The target is a peptidase S41 from the FCB group of bacteria, possibly a single domain of it.

Target sequence: MLADHIGYLEITGFHNPVSAFRADLTKQMTLLSGAKAVILDLRNNGGGSPEAVQLISSYFFDRNKPVHLNTLYFRNRDSSTDFYTLQNIEGPDLQSKPLLILTSDYTFSAAEEFTYNMQSLKRATIVGETTGGGAHPVNRHTISEAIVAIIPVGRAINPITKTNWEGVGIKPDVEVDEENALDKAVELLSGS

Starting binder, a 63-residue minibinder: SNIPITYIHVLWEPSESDDYDGIVERILDILRALRDGKITLEQAVERIEEVNERIKVKVRIEN

Predicted starting complex, target first:
Amino acid sequence: MLADHIGYLEITGFHNPVSAFRADLTKQMTLLSGAKAVILDLRNNGGGSPEAVQLISSYFFDRNKPVHLNTLYFRNRDSSTDFYTLQNIEGPDLQSKPLLILTSDYTFSAAEEFTYNMQSLKRATIVGETTGGGAHPVNRHTISEAIVAIIPVGRAINPITKTNWEGVGIKPDVEVDEENALDKAVELLSGS
Amino acid sequence: SNIPITYIHVLWEPSESDDYDGIVERILDILRALRDGKITLEQAVERIEEVNERIKVKVRIEN
């Protein structure tokens, strides 16, 4: 939490939204509801589950209107899963809060999906570095206890861009080195 | 854990024209050679990217 009525939350993982995760998330979002603007810090976030992306995203949109966030196509099933914002979640409505997202070259996978969705929907301003470029749903292949292969089984399809960020990452709206991204975000919220 | 885990992220847009199962099998064979100490990590990355011109590899090491 920052002074100056700006809310700050570092999210280091998009973990499966079990009850303990949801309870902590509700607490954190309630703390942010007192702020005039929100900074979500994804610089140390290597991803997680699309369900957590869905859950967290839902706080920042209208609870009365589902928003199409992403579609995951799975080649092995020849099927698609559409992700819309959830209307029935606990906690405050943050849809009116200005939102900035901090990124780095470490930001990856589900953290990139969150970022890309928010950027393409023009819901958030991305401040930082181009991200790692992992867009597709994957299978894990255990080679040894020290080596794991992560291989795509499908693709993400953003409903606005009709594509994704695989191999290239997400270019920020405001490009700065990651160590300066927070100060830059605070500057943008204060000076403008 | 005491043993760092190397995650080999294959960045690839599979298409209907790709021999998906064949490509995956070749990638896994290369990584088994890495496991067995027959090639270095750098060599494994190079070989995986040579399997298909649209494949790129990102390595992440986590404790």
């Amino acid at each position: 939490m920052l002074a100056d009525h700006i809310g700050y939350l570092e999210i280091t993982g998009f973990h499966n939204p079990v009850s303990a995760f949801r309870a902590d998330l509700t607490k954190q979002m309630t703390l942010l509801s007192g702020a005039k603007a929100v900074i979500l810090d994804l610089r140390n976030n290597g991803g997680g589950s699309p369900e957590a992306v869905q859950l967290i995203s839902s706080y920042f949109f209208d609870r009365n209107k589902p928003v199409h966030l992403n579609t995951l196509y799975f080649r092995n099933r020849d099927s698609s899963t559409d992700f819309y914002t959830l209307q029935n979640i606990e906690g405050p409505d943050l849809q009116s809060k200005p939102l900035l997202i901090l990124t780095s070259d470490y930001t990856f996978s589900a953290a990139e999906e969150f970022t890309y969705n928010m950027q393409s929907l023009k819901r958030a301003t991305i401040v930082g570095e181009t991200t790692g470029g992992g867009a597709h749903p994957v299978n894990r292949h255990t080679i040894s206890e020290a080596i794991v292969a992560i291989i795509p089984v499908g693709r993400a399809i953003n409903p606005i861009t009709k594509t994704n960020w695989e191999g290239v990452g997400i270019k920020p709206d405001v490009e700065v080195d990651e160590e300066n991204a927070l100060d830059k975000a605070v500057e943008l919220l204060s000076g403008s | 854990s005491n043993i760092p885990i190397t995650y080999i992220h294959v960045l690839w847009e599979p298409s209907e024209s790709d021999d998906y199962d064949g490509i995956v099998e070749r990638i896994l064979d290369i990584l088994r050679a890495l496991r067995d100490g027959k090639i270095t990590l750098e060599q494994a990355v190079e070989r995986i990217e040579e399997v298909n011109e649209r494949i790129k590899v990102k390595v992440r090491i986590e404790n």

The site centres on the target strand from I147 to P152, which pairs with the binder's first strand through backbone hydrogen bonds. The binder's following loop reaches target H136, R155 and E166, its helix covers target I143 and I151, and its second strand meets target Y106 and F108.

All structures and outcomes here are computed, with no affinity measured. Each mutant is made from the parent, the best design so far.

## L34Q and E62R

Binder helix residue L34 rests on target I147, while second-strand E62 grazes target Y106. The mutant scores level with the parent and is not kept. R62 hydrogen-bonds to target Y106, but Q34 largely leaves I147, so a gain may offset a loss.

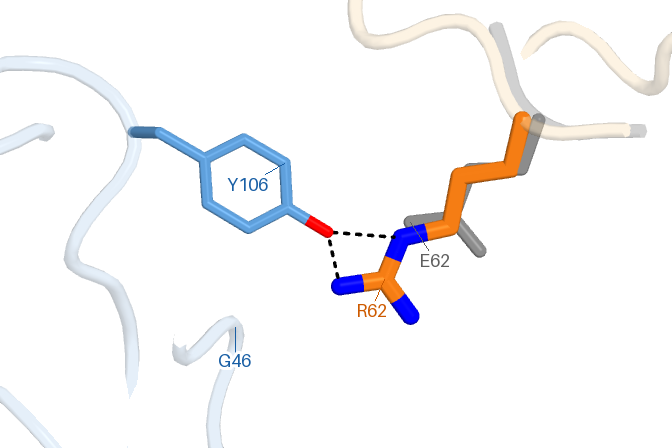
E62R beside target G46 and Y106, with the old side chain gray, the new one orange and target residues blue. Only one of the repeated predictions is pictured each time, with dashes for its possible hydrogen bonds; some don't hold up in repeat predictions, and the text doesn't count them.

## E13D and P14Q

In the binder's loop, E13 hydrogen-bonds to target H136 and forms a salt bridge with R155, and P14 lies against target P152. Together the mutations are predicted to improve binding, and both carry forward. The shorter D13 keeps both polar links and touches target E166, while Q14 hydrogen-bonds to the backbone of target G154. That bond, which proline cannot donate, may anchor the loop.

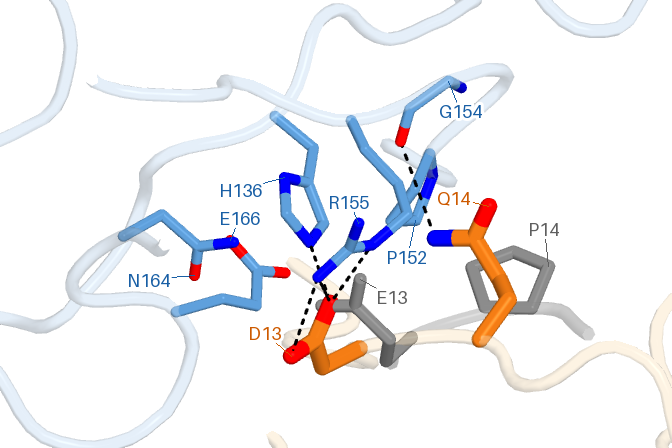
E13D and P14Q among target H136, P152, G154, R155 and E166.

## P4T and K56Y

Binder P4, in a loop, brushes target A146, and second-strand K56 hydrogen-bonds to the backbone of target G167. This mutant scores below the parent. T4 remains peripheral, whereas Y56 has no lasting contact, suggesting that the lysine's bond is missed.

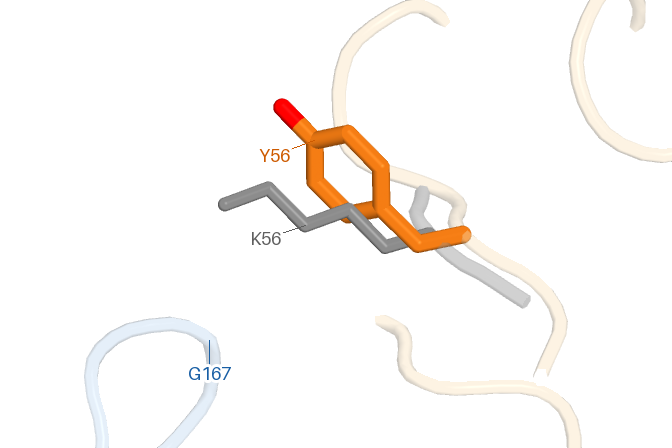
K56Y next to target G167.

## L11R and Y20V

Binder first-strand L11 sits against target F108, G133 and G167. Helix residue Y20 leans on target R75 and hydrogen-bonds to the P152 backbone. The pair is predicted to impair binding. R11 finds no stable partner, and V20 still touches target R75 but lacks the hydroxyl for the bond. Either loss could be responsible.

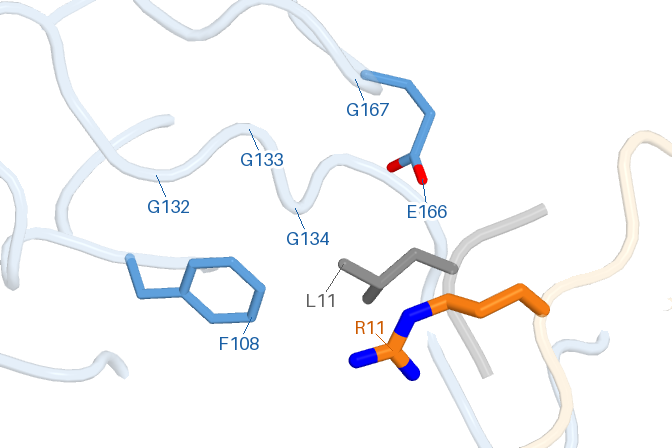
L11R near target F108, G133, E166 and G167.

## W12F, D13N and R35K

Binder loop residue W12 covers target P152, D13 engages target H136, R155 and E166, and helix residue R35 lies along target I143 and S144. The result scores below the parent. F12 leaves target P152, though its backbone gains a bond to H136. Neutral N13 retains only target E166, and K35 only I143. The smaller ring and the lost salt bridge are both plausible costs.

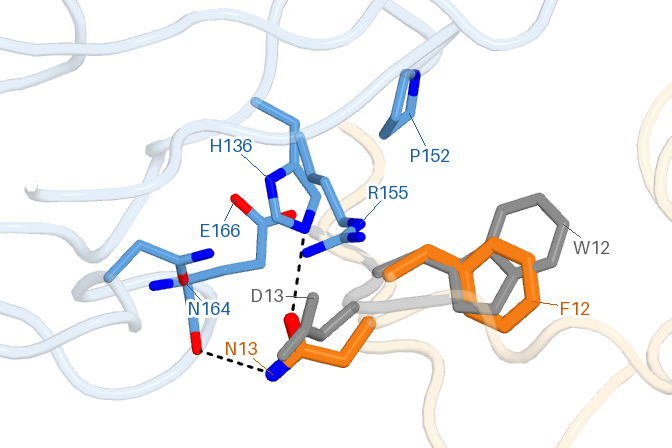
D13N and W12F with target H136, P152, R155 and E166.

## W12Y and R35V

These mutations again replace binder W12, on target P152, and R35, on target I143 and S144. Predicted binding is greatly impaired. Y12 preserves the backbone bond to target E166 but loses P152, while V35 keeps its neighbours and adds target I147. The contacts point toward the missing tryptophan, without isolating it.

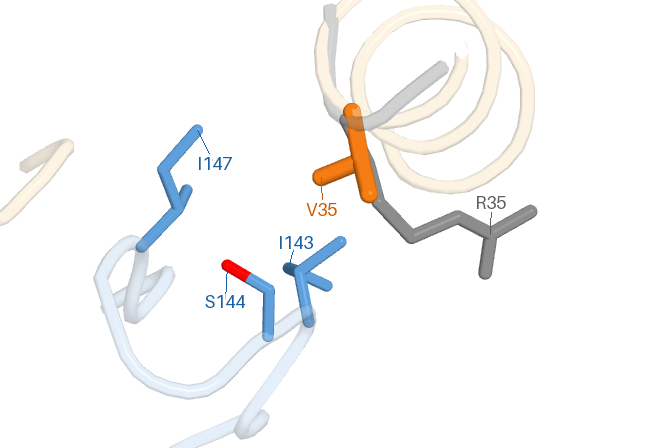
R35V beside target I143, S144 and I147.

## T6A and H9Y

On the binder's first strand, T6 pairs through its backbone with target A146 and V148, and H9 touches target F108 and I150. The mutant scores above the parent and replaces it. Both new residues keep these contacts, and binder R60 gains a hydrogen bond to the target D105 backbone. Tyrosine may suit the hydrophobic patch better than histidine, though either mutation could contribute.

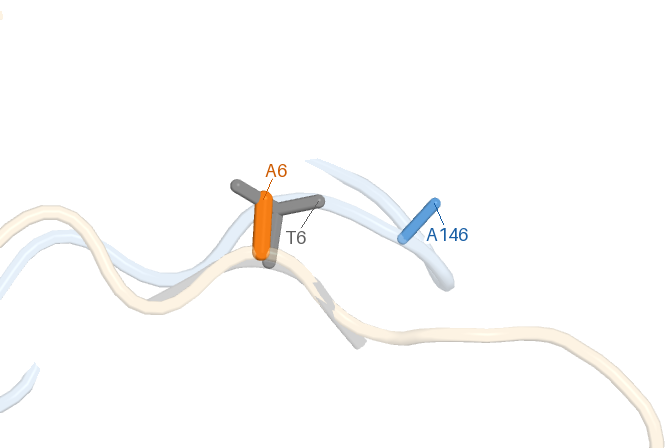
T6A next to target A146.

## L28M and R60A

Binder helix residue L28 contacts target H141. Second-strand R60 lies across target Y106 and F108 and hydrogen-bonds to the D105 and Y106 backbones. Changing both puts the score far below the parent's. M28 moves to target I143, A60 reaches nothing, and binder Y9 and L11 come off target F108. Removing the arginine probably loosens this side of the interface.

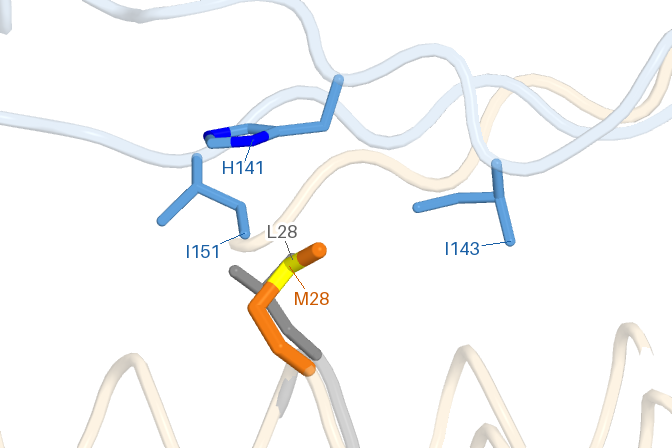
L28M with target H141, I143 and I151, the old binder overlaid on the new pose.

## I8R, D13E and R60E

Binder I8 pairs with target V148 and I150 in mid-strand, D13 holds target H136 and R155, and R60 grips the loop around target Y106. The combination is predicted to impair binding severely. The binder shifts: R8 only skims target I150, E13 and E60 disengage, and A6 loses its pairing. Glutamate made contacts at position 13 in the starting design, so the likelier causes are a charge in the hydrophobic strand and the charge reversal at 60.

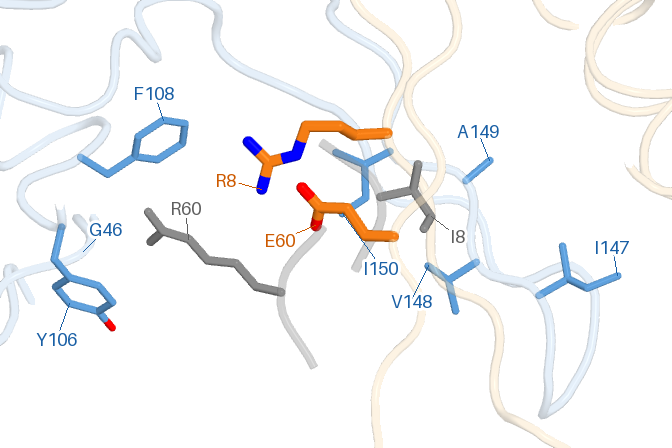
I8R and R60E with target Y106, F108, V148 and I150.

## Q14V and R60K

Both binder side chains hydrogen-bond to target backbone, Q14 at G154 and R60 at D105 and Y106. The mutant scores far below the parent. V14 trades its bond for contact with target R75 and P152, and K60 has no steady partner. Positive charge alone seems unable to replace arginine's flat, hydrogen-bonding guanidinium group, although V14 may share the blame.

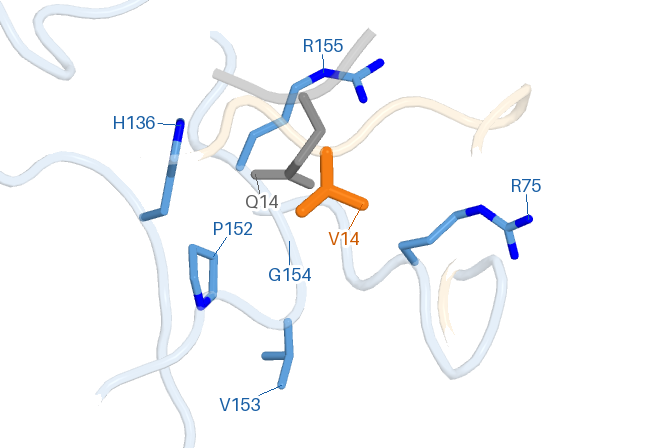
Q14V among target R75, P152, G154 and R155.

## A6W and W12F

Binder A6 pairs with target A146 and V148, and W12 rests on target P152. A large impairment of binding is predicted. W6 keeps the pairing and adds target I147, while F12 again loses P152. That loss fits the earlier mutants at 12, and any cost of bulk at 6 is not evident in the contacts.

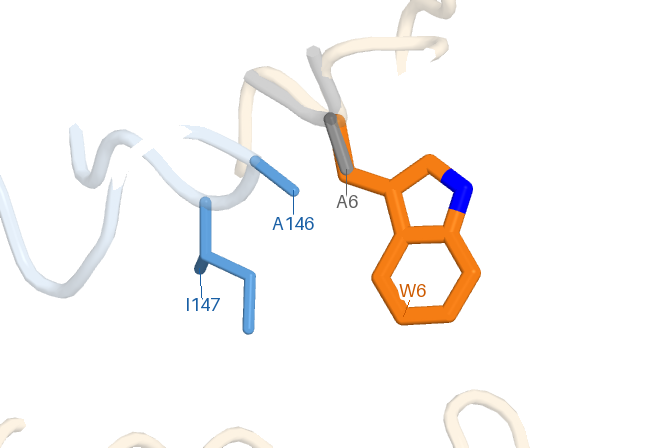
A6W beside target A146 and I147.

## Q14W, D21L and L34F

Binder Q14 bonds to target G154. On the helix, D21 grazes target R75 and L34 touches target I147. Predicted binding is essentially unchanged, so the parent stays. W14 keeps the bond and spreads over target Y73, R75 and R155, L21 makes no lasting contact, and F34 stays on target I147. The added contact brings no net benefit in this combination.

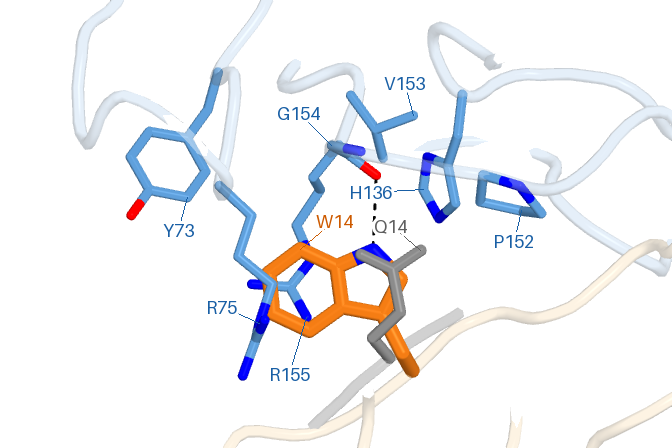
Q14W with target Y73, R75, G154 and R155.

## Y7A, S15E and L31A

Binder first-strand Y7 lies on target V148, loop residue S15 has no regular partner, and helix residue L31 meets target I143. This mutant scores above the parent, and all three mutations carry forward. A7 lightly touches target V148 and I150, E15 stays free, and A31 still meets I143. Binder I5 now reaches target V148, and binder I27 and L28 reach target I151, so smaller side chains may let strand and helix settle closer.

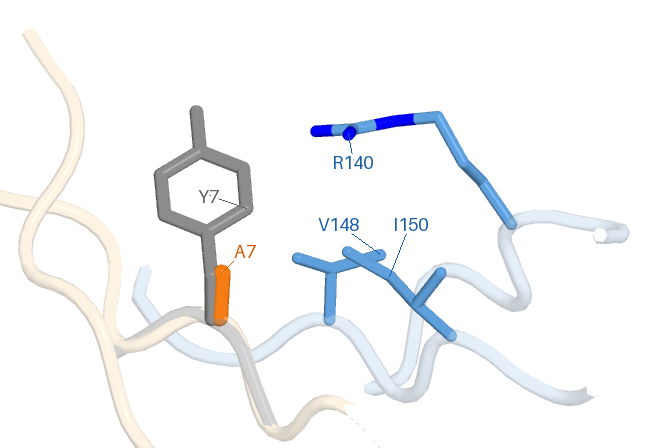
Y7A near target R140, V148 and I150.

## L11S and Y20G

Binder L11 nestles against target F108, G133 and G167, while Y20 spans target R75 and P152. The mutations are predicted to impair binding sharply. S11 and G20 make only glancing contact, and binder W12 loses both target P152 and E166. The two original side chains probably brace the loop between them, and glycine may also weaken the helix.

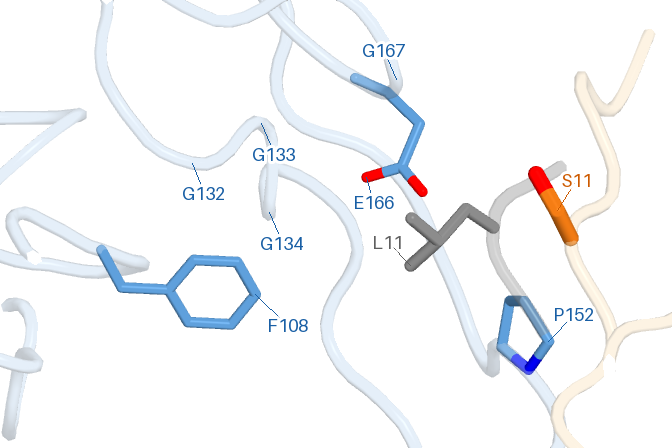
L11S among target F108, G133, P152, E166 and G167.

## A6T, A7F and Q14P

Binder A6 pairs with the target strand, A7 skims target V148 and I150, and Q14 bonds to target G154. The score falls below the parent's. T6 keeps the pairing and F7 rests on target V148, but binder I5 loses V148, binder E62 loses a salt bridge to target R140, and P14 disengages. Crowding along the strand and the missing loop bond may both matter.

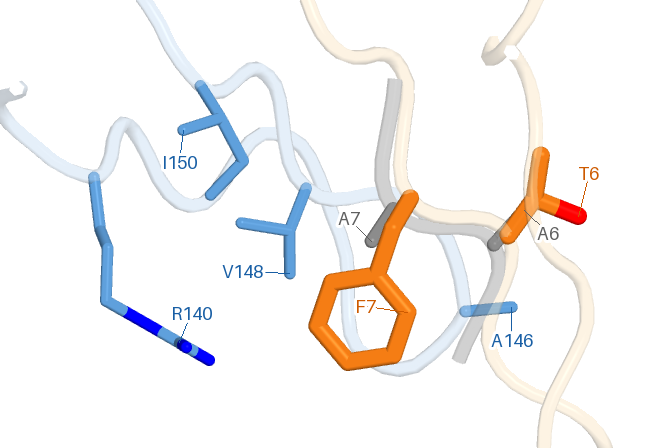
A6T and A7F with target R140, A146, V148 and I150.

## Final design

The best design is the Y7A, S15E and L31A mutant, which also inherits E13D, P14Q, T6A and H9Y. It scores far above the start, with a confidently predicted interface.

Final sequence: SNIPIAAIYVLWDQEESDDYDGIVERILDIARALRDGKITLEQAVERIEEVNERIKVKVRIEN

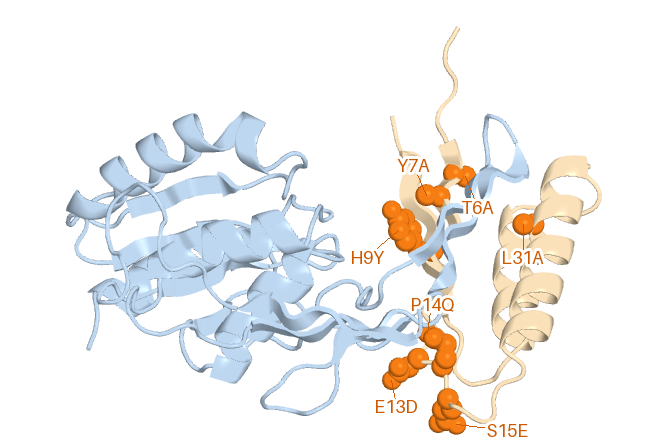
The final complex, with the target pale blue, the binder pale orange and side chains that differ from the start as orange spheres.

## What the target wants

The predictions favor a binder strand whose backbone at positions 6, 8 and 10 pairs with target A146, V148 and I150. They prefer small residues at 6 and 7, hydrophobic ones at 8, 10 and 11, and tyrosine at 9. On the helix, they favor Y20 for target R75 and P152, and a nonpolar face, with alanine at 31, over target I143 and I151.

In the binder's loop, the preferred residues are tryptophan at 12 for target P152, aspartate at 13 for target H136 and R155, and a hydrogen-bond donor at 14 for target G154. On the second strand, K56 and R60 hold target backbone.

Designs score lower when they replace W12, K56 or R60, replace L11 and Y20 together, put a charge at 8, or remove the donor at 14. Since every mutant combines mutations, these preferences for individual positions remain inferences.